# Design review: a nanobody against a Terriglobia SprT-like protein

The target is a SprT-like domain-containing protein from Terriglobia.

Target sequence: MPDLRGAAVRVESAAGLRDRRGPVHAGAFLRERRIALDCTRAEFPRILVHEVAHFAWLRLGNAARRSYENVVSAELRRGTRGELGWSAEWRKIALAEGDEVRRTRRWREYCCESFCDTAAWMYSGLRQHEEFTLGTRGRRARREWFERNVGERALSI

Starting nanobody, numbered sequentially along the chain: QVQLVETGGGLVQPGGSLRLSCTASGFTFSSYTMHWVRQAPGKGLEWLSGIFYNGGLLFYADSVKGRFTISRDNAKNTLYLQMNSLQPDDTAVYFCAKGKGKGFGLYMDYWGQGTQVTVSS

Folding the sequences together gives this model.
Amino acid sequence: MPDLRGAAVRVESAAGLRDRRGPVHAGAFLRERRIALDCTRAEFPRILVHEVAHFAWLRLGNAARRSYENVVSAELRRGTRGELGWSAEWRKIALAEGDEVRRTRRWREYCCESFCDTAAWMYSGLRQHEEFTLGTRGRRARREWFERNVGERALSI
Amino acid sequence: QVQLVETGGGLVQPGGSLRLSCTASGFTFSSYTMHWVRQAPGKGLEWLSGIFYNGGLLFYADSVKGRFTISRDNAKNTLYLQMNSLQPDDTAVYFCAKGKGKGFGLYMDYWGQGTQVTVSS
Repeated sequence: MPDLRGAAVRVESAAGLRDRRGPVHAGAFLRERRIALDCTRAEFPRILVHEVAHFAWLRLGNAARRSYENVVSAELRRGTRGELGWSAEWRKIALAEGDEVRRTRRWREYCCESFCDTAAWMYSGLRQHEEFTLGTRGRRARREWFERNVGERALSI
Repeated sequence: QVQLVETGGGLVQPGGSLRLSCTASGFTFSSYTMHWVRQAPGKGLEWLSGIFYNGGLLFYADSVKGRFTISRDNAKNTLYLQMNSLQPDDTAVYFCAKGKGKGFGLYMDYWGQGTQVTVSS
């Protein structure tokens, strides 16, 4: 796990956590600098890293975000299936024609969730999970991006 | 050898406040996640709060969120717990505990002797 740089983020347990779509395992409240978790102990490392990554995505510069978008854009052009988490997977499936080119809200949300799920895969210590469905080529490209743009240094939050 | 020494416990009235300190030695304090745990009379251990090695993430159990604040001063090798709005069921021995590493692990490998907190009218 890279070092975290920035103001502290509070991580709190919650019961019965929900959003507009129903029950959820976690939420990131960026302005409050707070993460709420309602997840099993087995899922905790993966879910926590995913939520922390939302703070990091917000702190990336435009150039870094665009370069990550290029990685997943190349995956889409190759017809790459799978993701490194359900949050990214269902958003990938929901993309419509023109979303990538126009950089619609759906596209931006997919890229953010793809980044967060990839960070969870990279840094949670979990080697296997049923939601890790992205193939080796995609995983290598994403790992190389993180090594170049994050490395072992600090991740701004 | 790892040592953790808690201070700041005592007797306090309901609604009162206390600030606990834990002084660490025998390891590189700034490289480890630290925790507070308590044990009420006749009960098991209850994890309360944790803090990332650099203070970047603060973790709270539901029973203490909003009332307790964890902090650390890495220059002084000291962990703190500010406890507000104390109630009789907060009566316990409070322990400082060292995590196994820098990361997200809530696993603890060393802890101190504890400090008694008693909340009573």

All structures and effects on binding described here come from computation, and none has been measured at the bench.

## CDR2 and CDR3 around the target's N-terminal region

Trial 1 makes the CDR2 edit G55F, which performs about level in silico with the starting design, the first reference. Glycine only grazes target A8, and phenylalanine does no more. Binder N54 and L106 pick up contacts with target L4 and P45, respectively, without evident benefit. The edit is not kept.

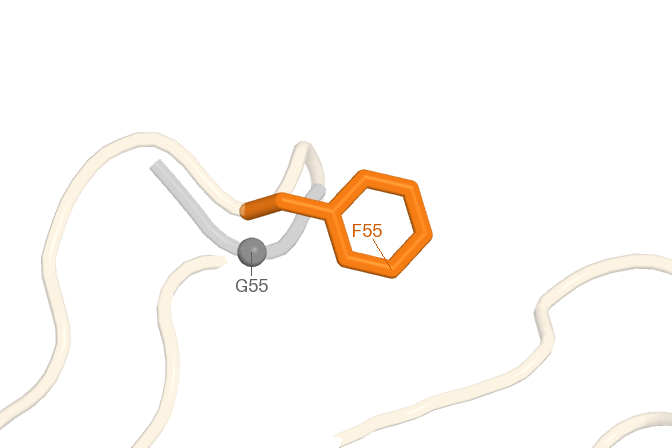
G55F, with the old residue in gray and the new in orange; target residues, blue in close-ups, are too distant to be drawn here. Throughout, dashed lines are the polar contacts of just the one model drawn; the text goes by what most predictions agree on, which may be fewer bonds.

Trial 2 pairs a CDR2 edit with one in CDR3, Y53R+F104Y, and outperforms the reference in silico. Binder Y53 rests against target D3 and hydrogen-bonds to it, whereas arginine forms a salt bridge with that carboxylate and a hydrogen bond to the target's M1 backbone. Binder Y104 retains phenylalanine's contacts with target M1, L48 and V49 and adds P45 in the helix. Either edit could be responsible, and both enter the new reference.

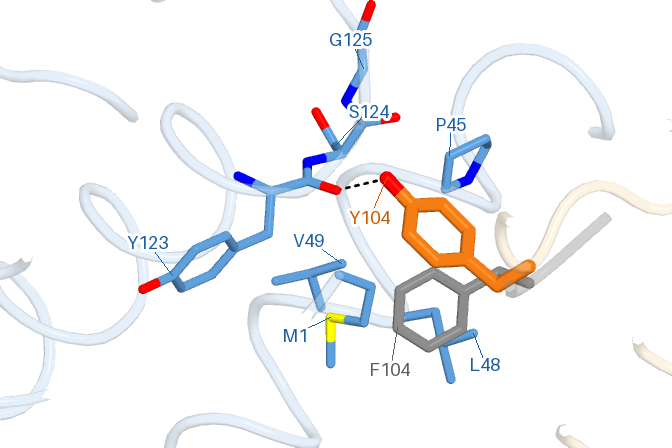
F104Y among target M1, P45, L48, V49 and Y123.

Trial 3, R53S, underperforms by a wide margin in silico. The variant cannot be placed reliably on the target, so its contacts are unknown. A short, neutral serine probably cannot replace arginine's links to target D3 and M1.

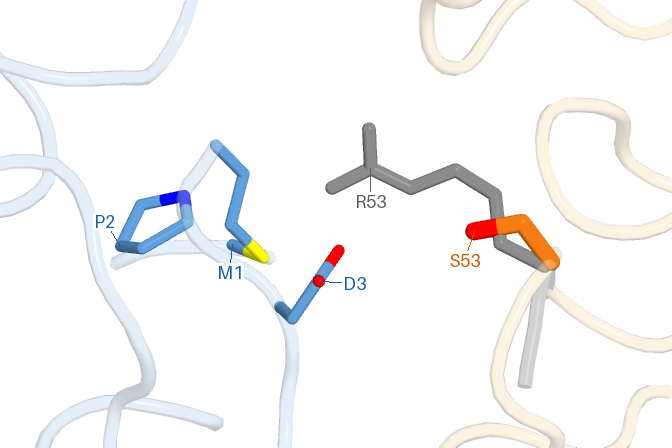
R53S beside target M1, P2 and D3.

With the CDR2 edit L57F, trial 4 greatly underperforms in silico. The leucine sits in a hydrophobic pocket lined by target L4, V9, V11, L48 and V52, where loop, strand and helix meet. Phenylalanine yields no trustworthy model of the complex, perhaps because its rigid ring does not fit.

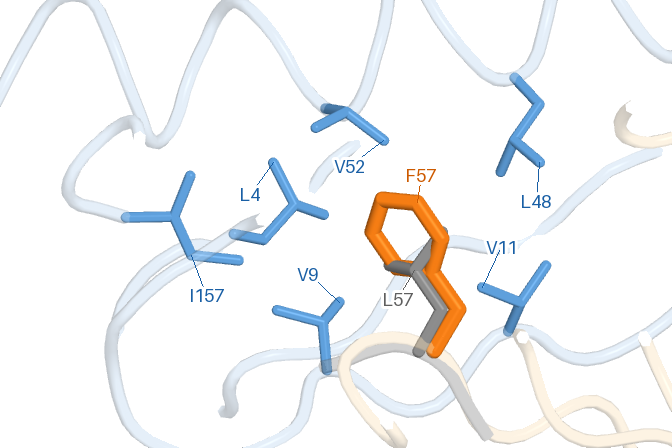
L57F with target L4, V9, V11, L48, V52 and I157.

Trial 5 edits the next CDR2 residue, L58Y, and underperforms in silico. Leucine lies against target A8 and R10 while its backbone hydrogen-bonds to V9 and V11 of the target strand. Tyrosine preserves all of this and adds packing against V9, so the contacts do not explain the loss.

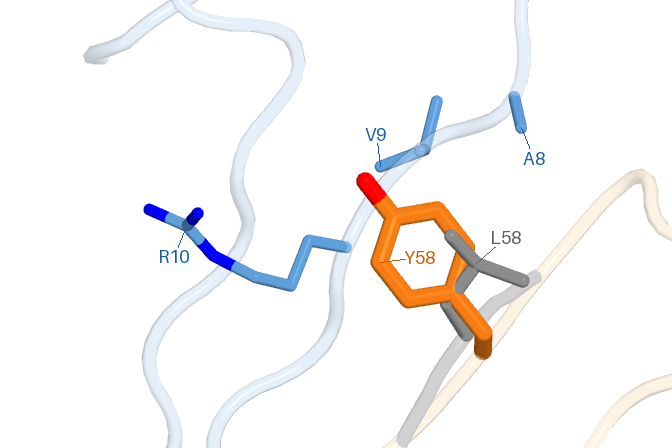
L58Y alongside target A8, V9 and R10.

## CDR3 at the edge of the interface

In trial 6, the CDR3 edit Y107D outperforms the reference in silico. Tyrosine only skims target R41, and aspartate makes no lasting contact, although framework residue D62 gains a hydrogen bond to target S13. A negative charge near R41 may be favorable at a distance, but no salt bridge is modelled. The reference now carries Y53R+F104Y+Y107D.

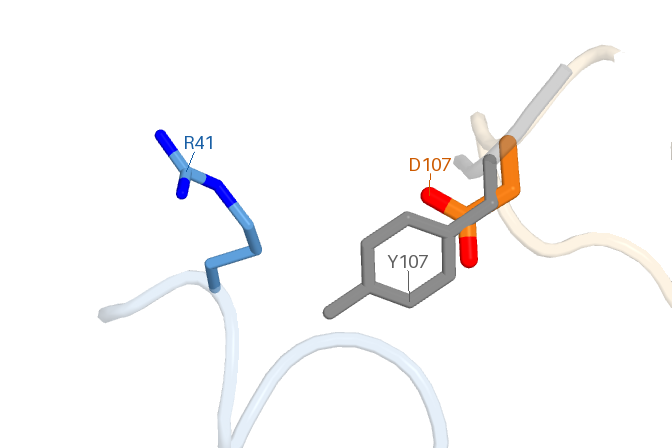
Y107D near target R41.

## CDR2 along the target's loop, strand and pocket

Trial 7 combines F52V+L57M in CDR2 and underperforms heavily in silico. Valine loses the contact that binder F52 makes with target L4. Methionine still reaches target L4, V11, L48 and V52 but no longer V9. Looser hydrophobic packing is a plausible cause, though the blame cannot be divided between the edits.

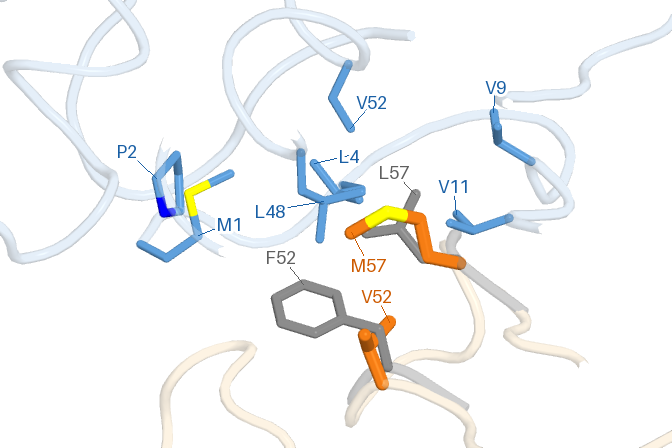
F52V+L57M with target L4, V9, V11, L48 and V52.

L58A, in trial 8, also greatly underperforms in silico. The backbone hydrogen bonds to target V9 and V11 survive, but alanine gives up leucine's contacts with target A8 and R10. This suggests that the side chain covering the strand contributes substantially beyond the backbone pairing.

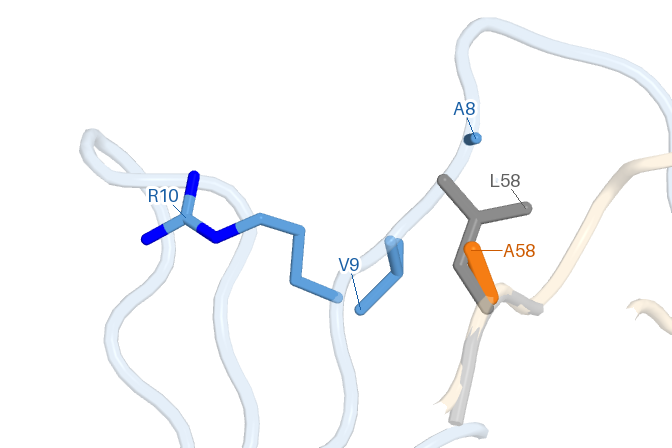
L58A beside target A8, V9 and R10.

Trial 9 tests R53G+L57W, which underperforms severely in silico. No dependable binding arrangement emerges. Glycine removes the side chain that pairs with target D3, and tryptophan puts a bulky ring system where leucine fills the pocket. This trial alone cannot separate those effects.

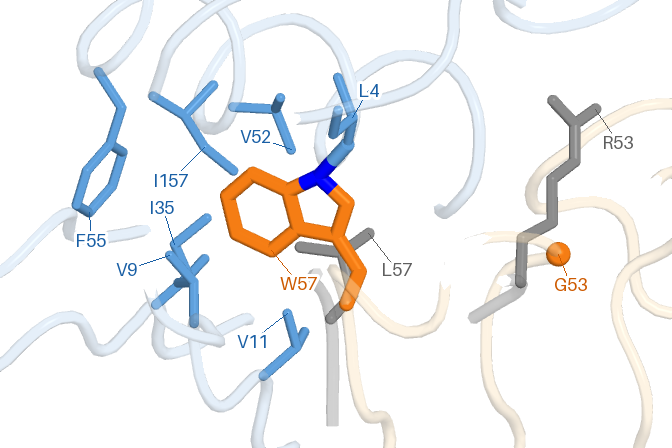
The R53G+L57W variant, with target L4, V9, V11, I35, V52, F55 and I157.

In trial 10, G55A underperforms the reference in silico. Like glycine, alanine merely brushes target A8, so the contacts offer no explanation. A strict need for glycine seems unlikely, since the much larger phenylalanine is tolerated in the starting design.

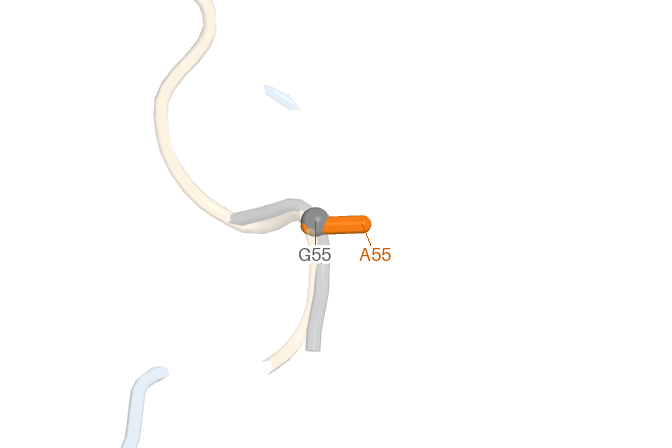
G55A, with no target residue near enough to be drawn.

Trial 11 introduces N54Y in CDR2 and underperforms in silico. Asparagine has only a glancing contact with target D3, while tyrosine settles against it. An aromatic ring may be a poor neighbor for a carboxylate that favors water and the charge of binder R53.

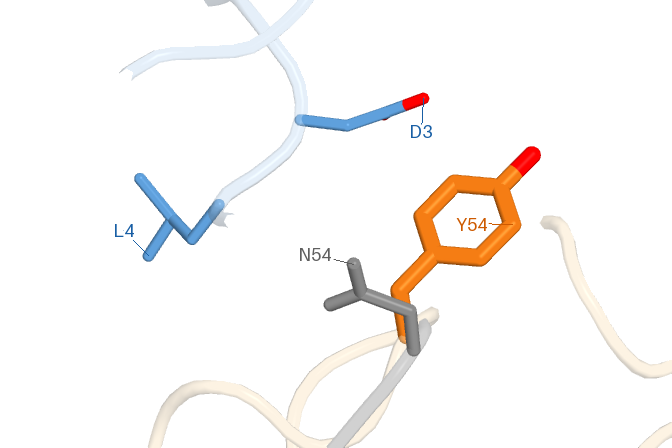
N54Y next to target D3 and L4.

R53Y+G101N, in trial 12, underperforms by a large margin in silico. The restored tyrosine touches and hydrogen-bonds to target D3, but the salt bridge and the bond to target M1 disappear. CDR3 position 101 has no persistent target contact as either glycine or asparagine. New framework contacts, from Y60 to target E12 and from the D62 backbone to target S13, do not compensate.

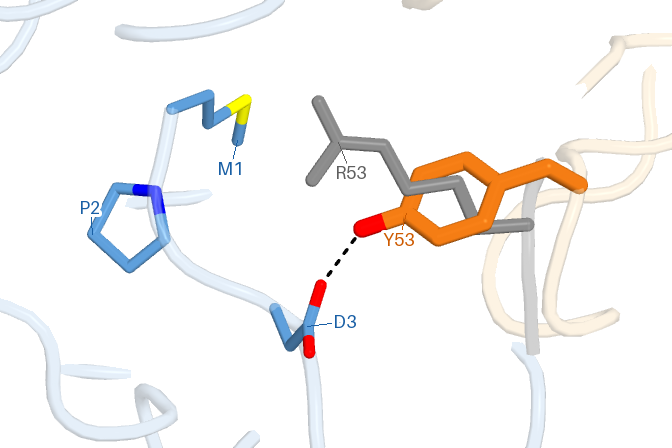
R53Y with target M1, P2 and D3.

Trial 13 takes L57W alone, and it underperforms sharply in silico. Where leucine nests between the target's strand and helix, tryptophan again gives no reliable complex. This edit is therefore enough for a loss like that of trial 9 and, together with L57F, suggests a pocket too tight for aromatic rings.

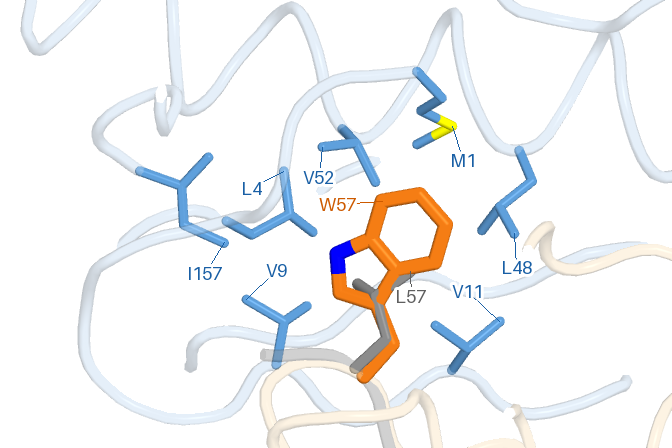
L57W amid target M1, L4, V9, V11, L48, V52 and I157.

Trial 14, L57I, greatly underperforms in silico. Isoleucine holds on to target L4, V11 and V52 but loses V9 and L48. It has leucine's size and branches closer to the backbone, so the pocket appears to select for shape as well as hydrophobicity.

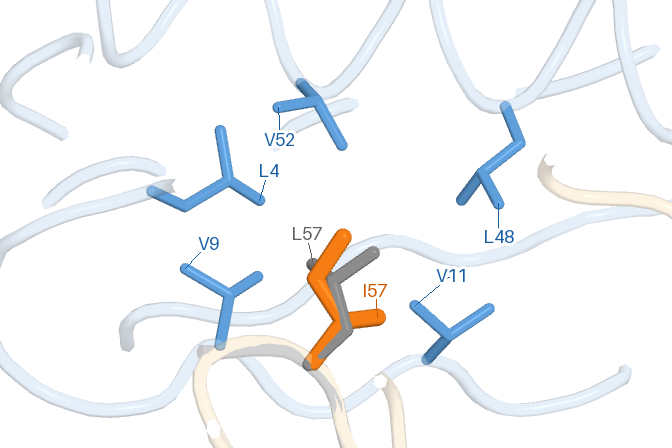
L57I with target L4, V9, V11, L48 and V52.

The CDR2 pair G56R+L58I underperforms in silico in trial 15. Arginine keeps glycine's backbone bond to target V9, adds contacts with target L4 and G6, and hydrogen-bonds to the G6 backbone. Isoleucine maintains the strand pairing but loses target A8 and R10, while binder L57 loses target V11 and L48. These losses may outweigh the gains, but neither edit is tested alone.

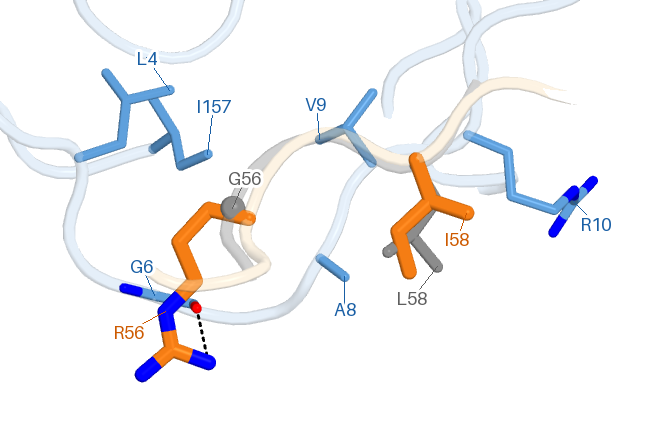
G56R+L58I with target L4, G6, A8, V9, R10 and I157.

Trial 16 makes R53Y by itself and underperforms in silico. A hydrogen bond to target D3 replaces arginine's salt bridge and its bond to target M1. In the framework, Y60 gains contact with target E12 and a backbone bond to target S13, and the bond from D62 to S13 shifts to the backbone. The result supports a role for arginine's charge in trial 2. The larger loss in trial 12 implies a further cost from G101N, which its contacts leave unexplained.

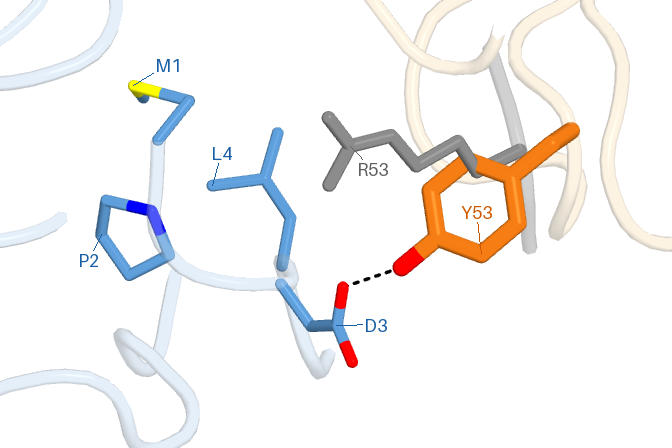
R53Y beside target M1, P2, D3 and L4.

In trial 17, N54I+L58D underperforms heavily in silico. Isoleucine leans on target D3, which asparagine hardly reaches. Aspartate preserves the strand pairing but loses target A8 and R10, forming no salt bridge with the latter. Binder L57 also loses target V11 and L48, and binder D62 its bond to target S13. The lost cover over the strand recalls L58A, although either edit may contribute.

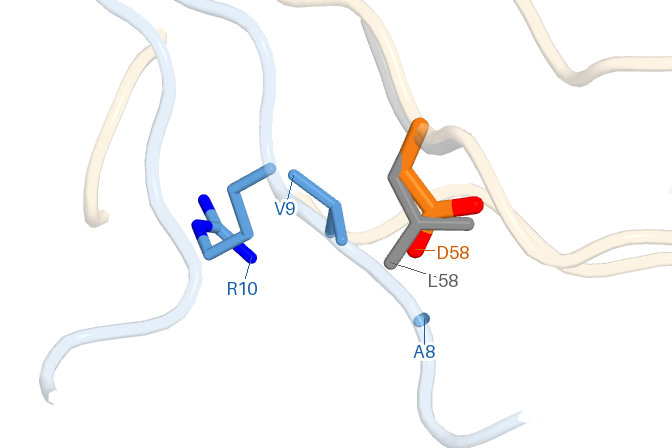
L58D alongside target A8, V9 and R10.

Trial 18, G56I, outperforms the reference in silico. The backbone bond to target V9 remains, and the new side chain meets target L4, R5 and G6 in the N-terminal loop and I157 at the C-terminus. Binder R53 loses its bond to target M1, and binder L57 its contacts with target V9 and V11. Covering surface that glycine leaves bare appears to be worth those losses, and the edit is kept.

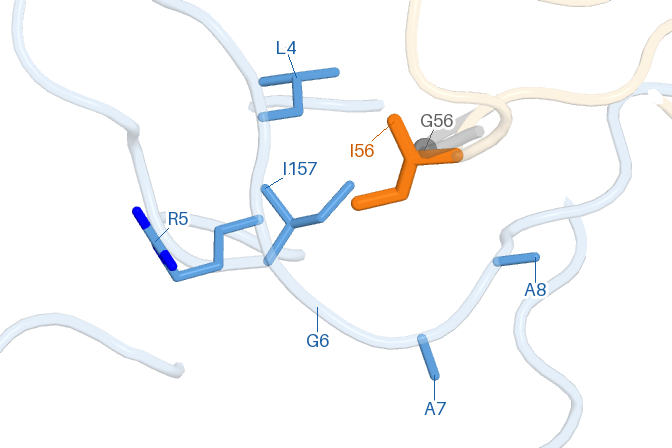
G56I among target L4, R5, G6, A7, A8 and I157.

## The whole interface

The best design of the series carries Y53R+G56I+F104Y+Y107D. It far outperforms the start in silico, and its interface is predicted with moderate confidence.

Final sequence: QVQLVETGGGLVQPGGSLRLSCTASGFTFSSYTMHWVRQAPGKGLEWLSGIFRNGILLFYADSVKGRFTISRDNAKNTLYLQMNSLQPDDTAVYFCAKGKGKGYGLDMDYWGQGTQVTVSS

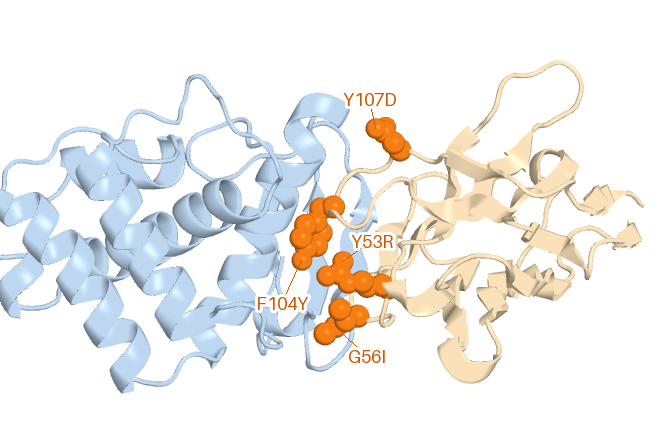
The final complex, with the target in pale blue, the binder in pale orange and the side chains that differ from the start as orange spheres.

The predictions favor a binder that pairs with the target's N-terminal strand and covers the hydrophobic surface beside it. The backbones of binder I56, L58 and Y60 bond to target V9, V11 and S13, with framework D62 and K65 meeting target S13 and E12. Binder F52 covers target L4, while binder F59, Y104 and L106 lie along the target helix from F44 to V49. The separate value of these side chains, including tyrosine over phenylalanine at 104, is untested.

The clearest predicted preferences lie in CDR2. Position 53 favors a long, positive side chain facing target D3, and 54 favors asparagine over tyrosine. Position 56 benefits from a hydrophobic isoleucine against the target loop. Leucine is the best residue tried both at 57, in the pocket, and at 58, over the strand. In CDR3, aspartate is preferred to tyrosine at 107.

The predictions argue against aromatic or beta-branched residues at binder position 57, truncating or enlarging L58, and removing the charge at 53. They give no reason to replace binder G55 or G101. Added contact alone is a poor guide to predicted binding here, as N54Y and L58Y show, and matching the local shape and charge appears to matter more.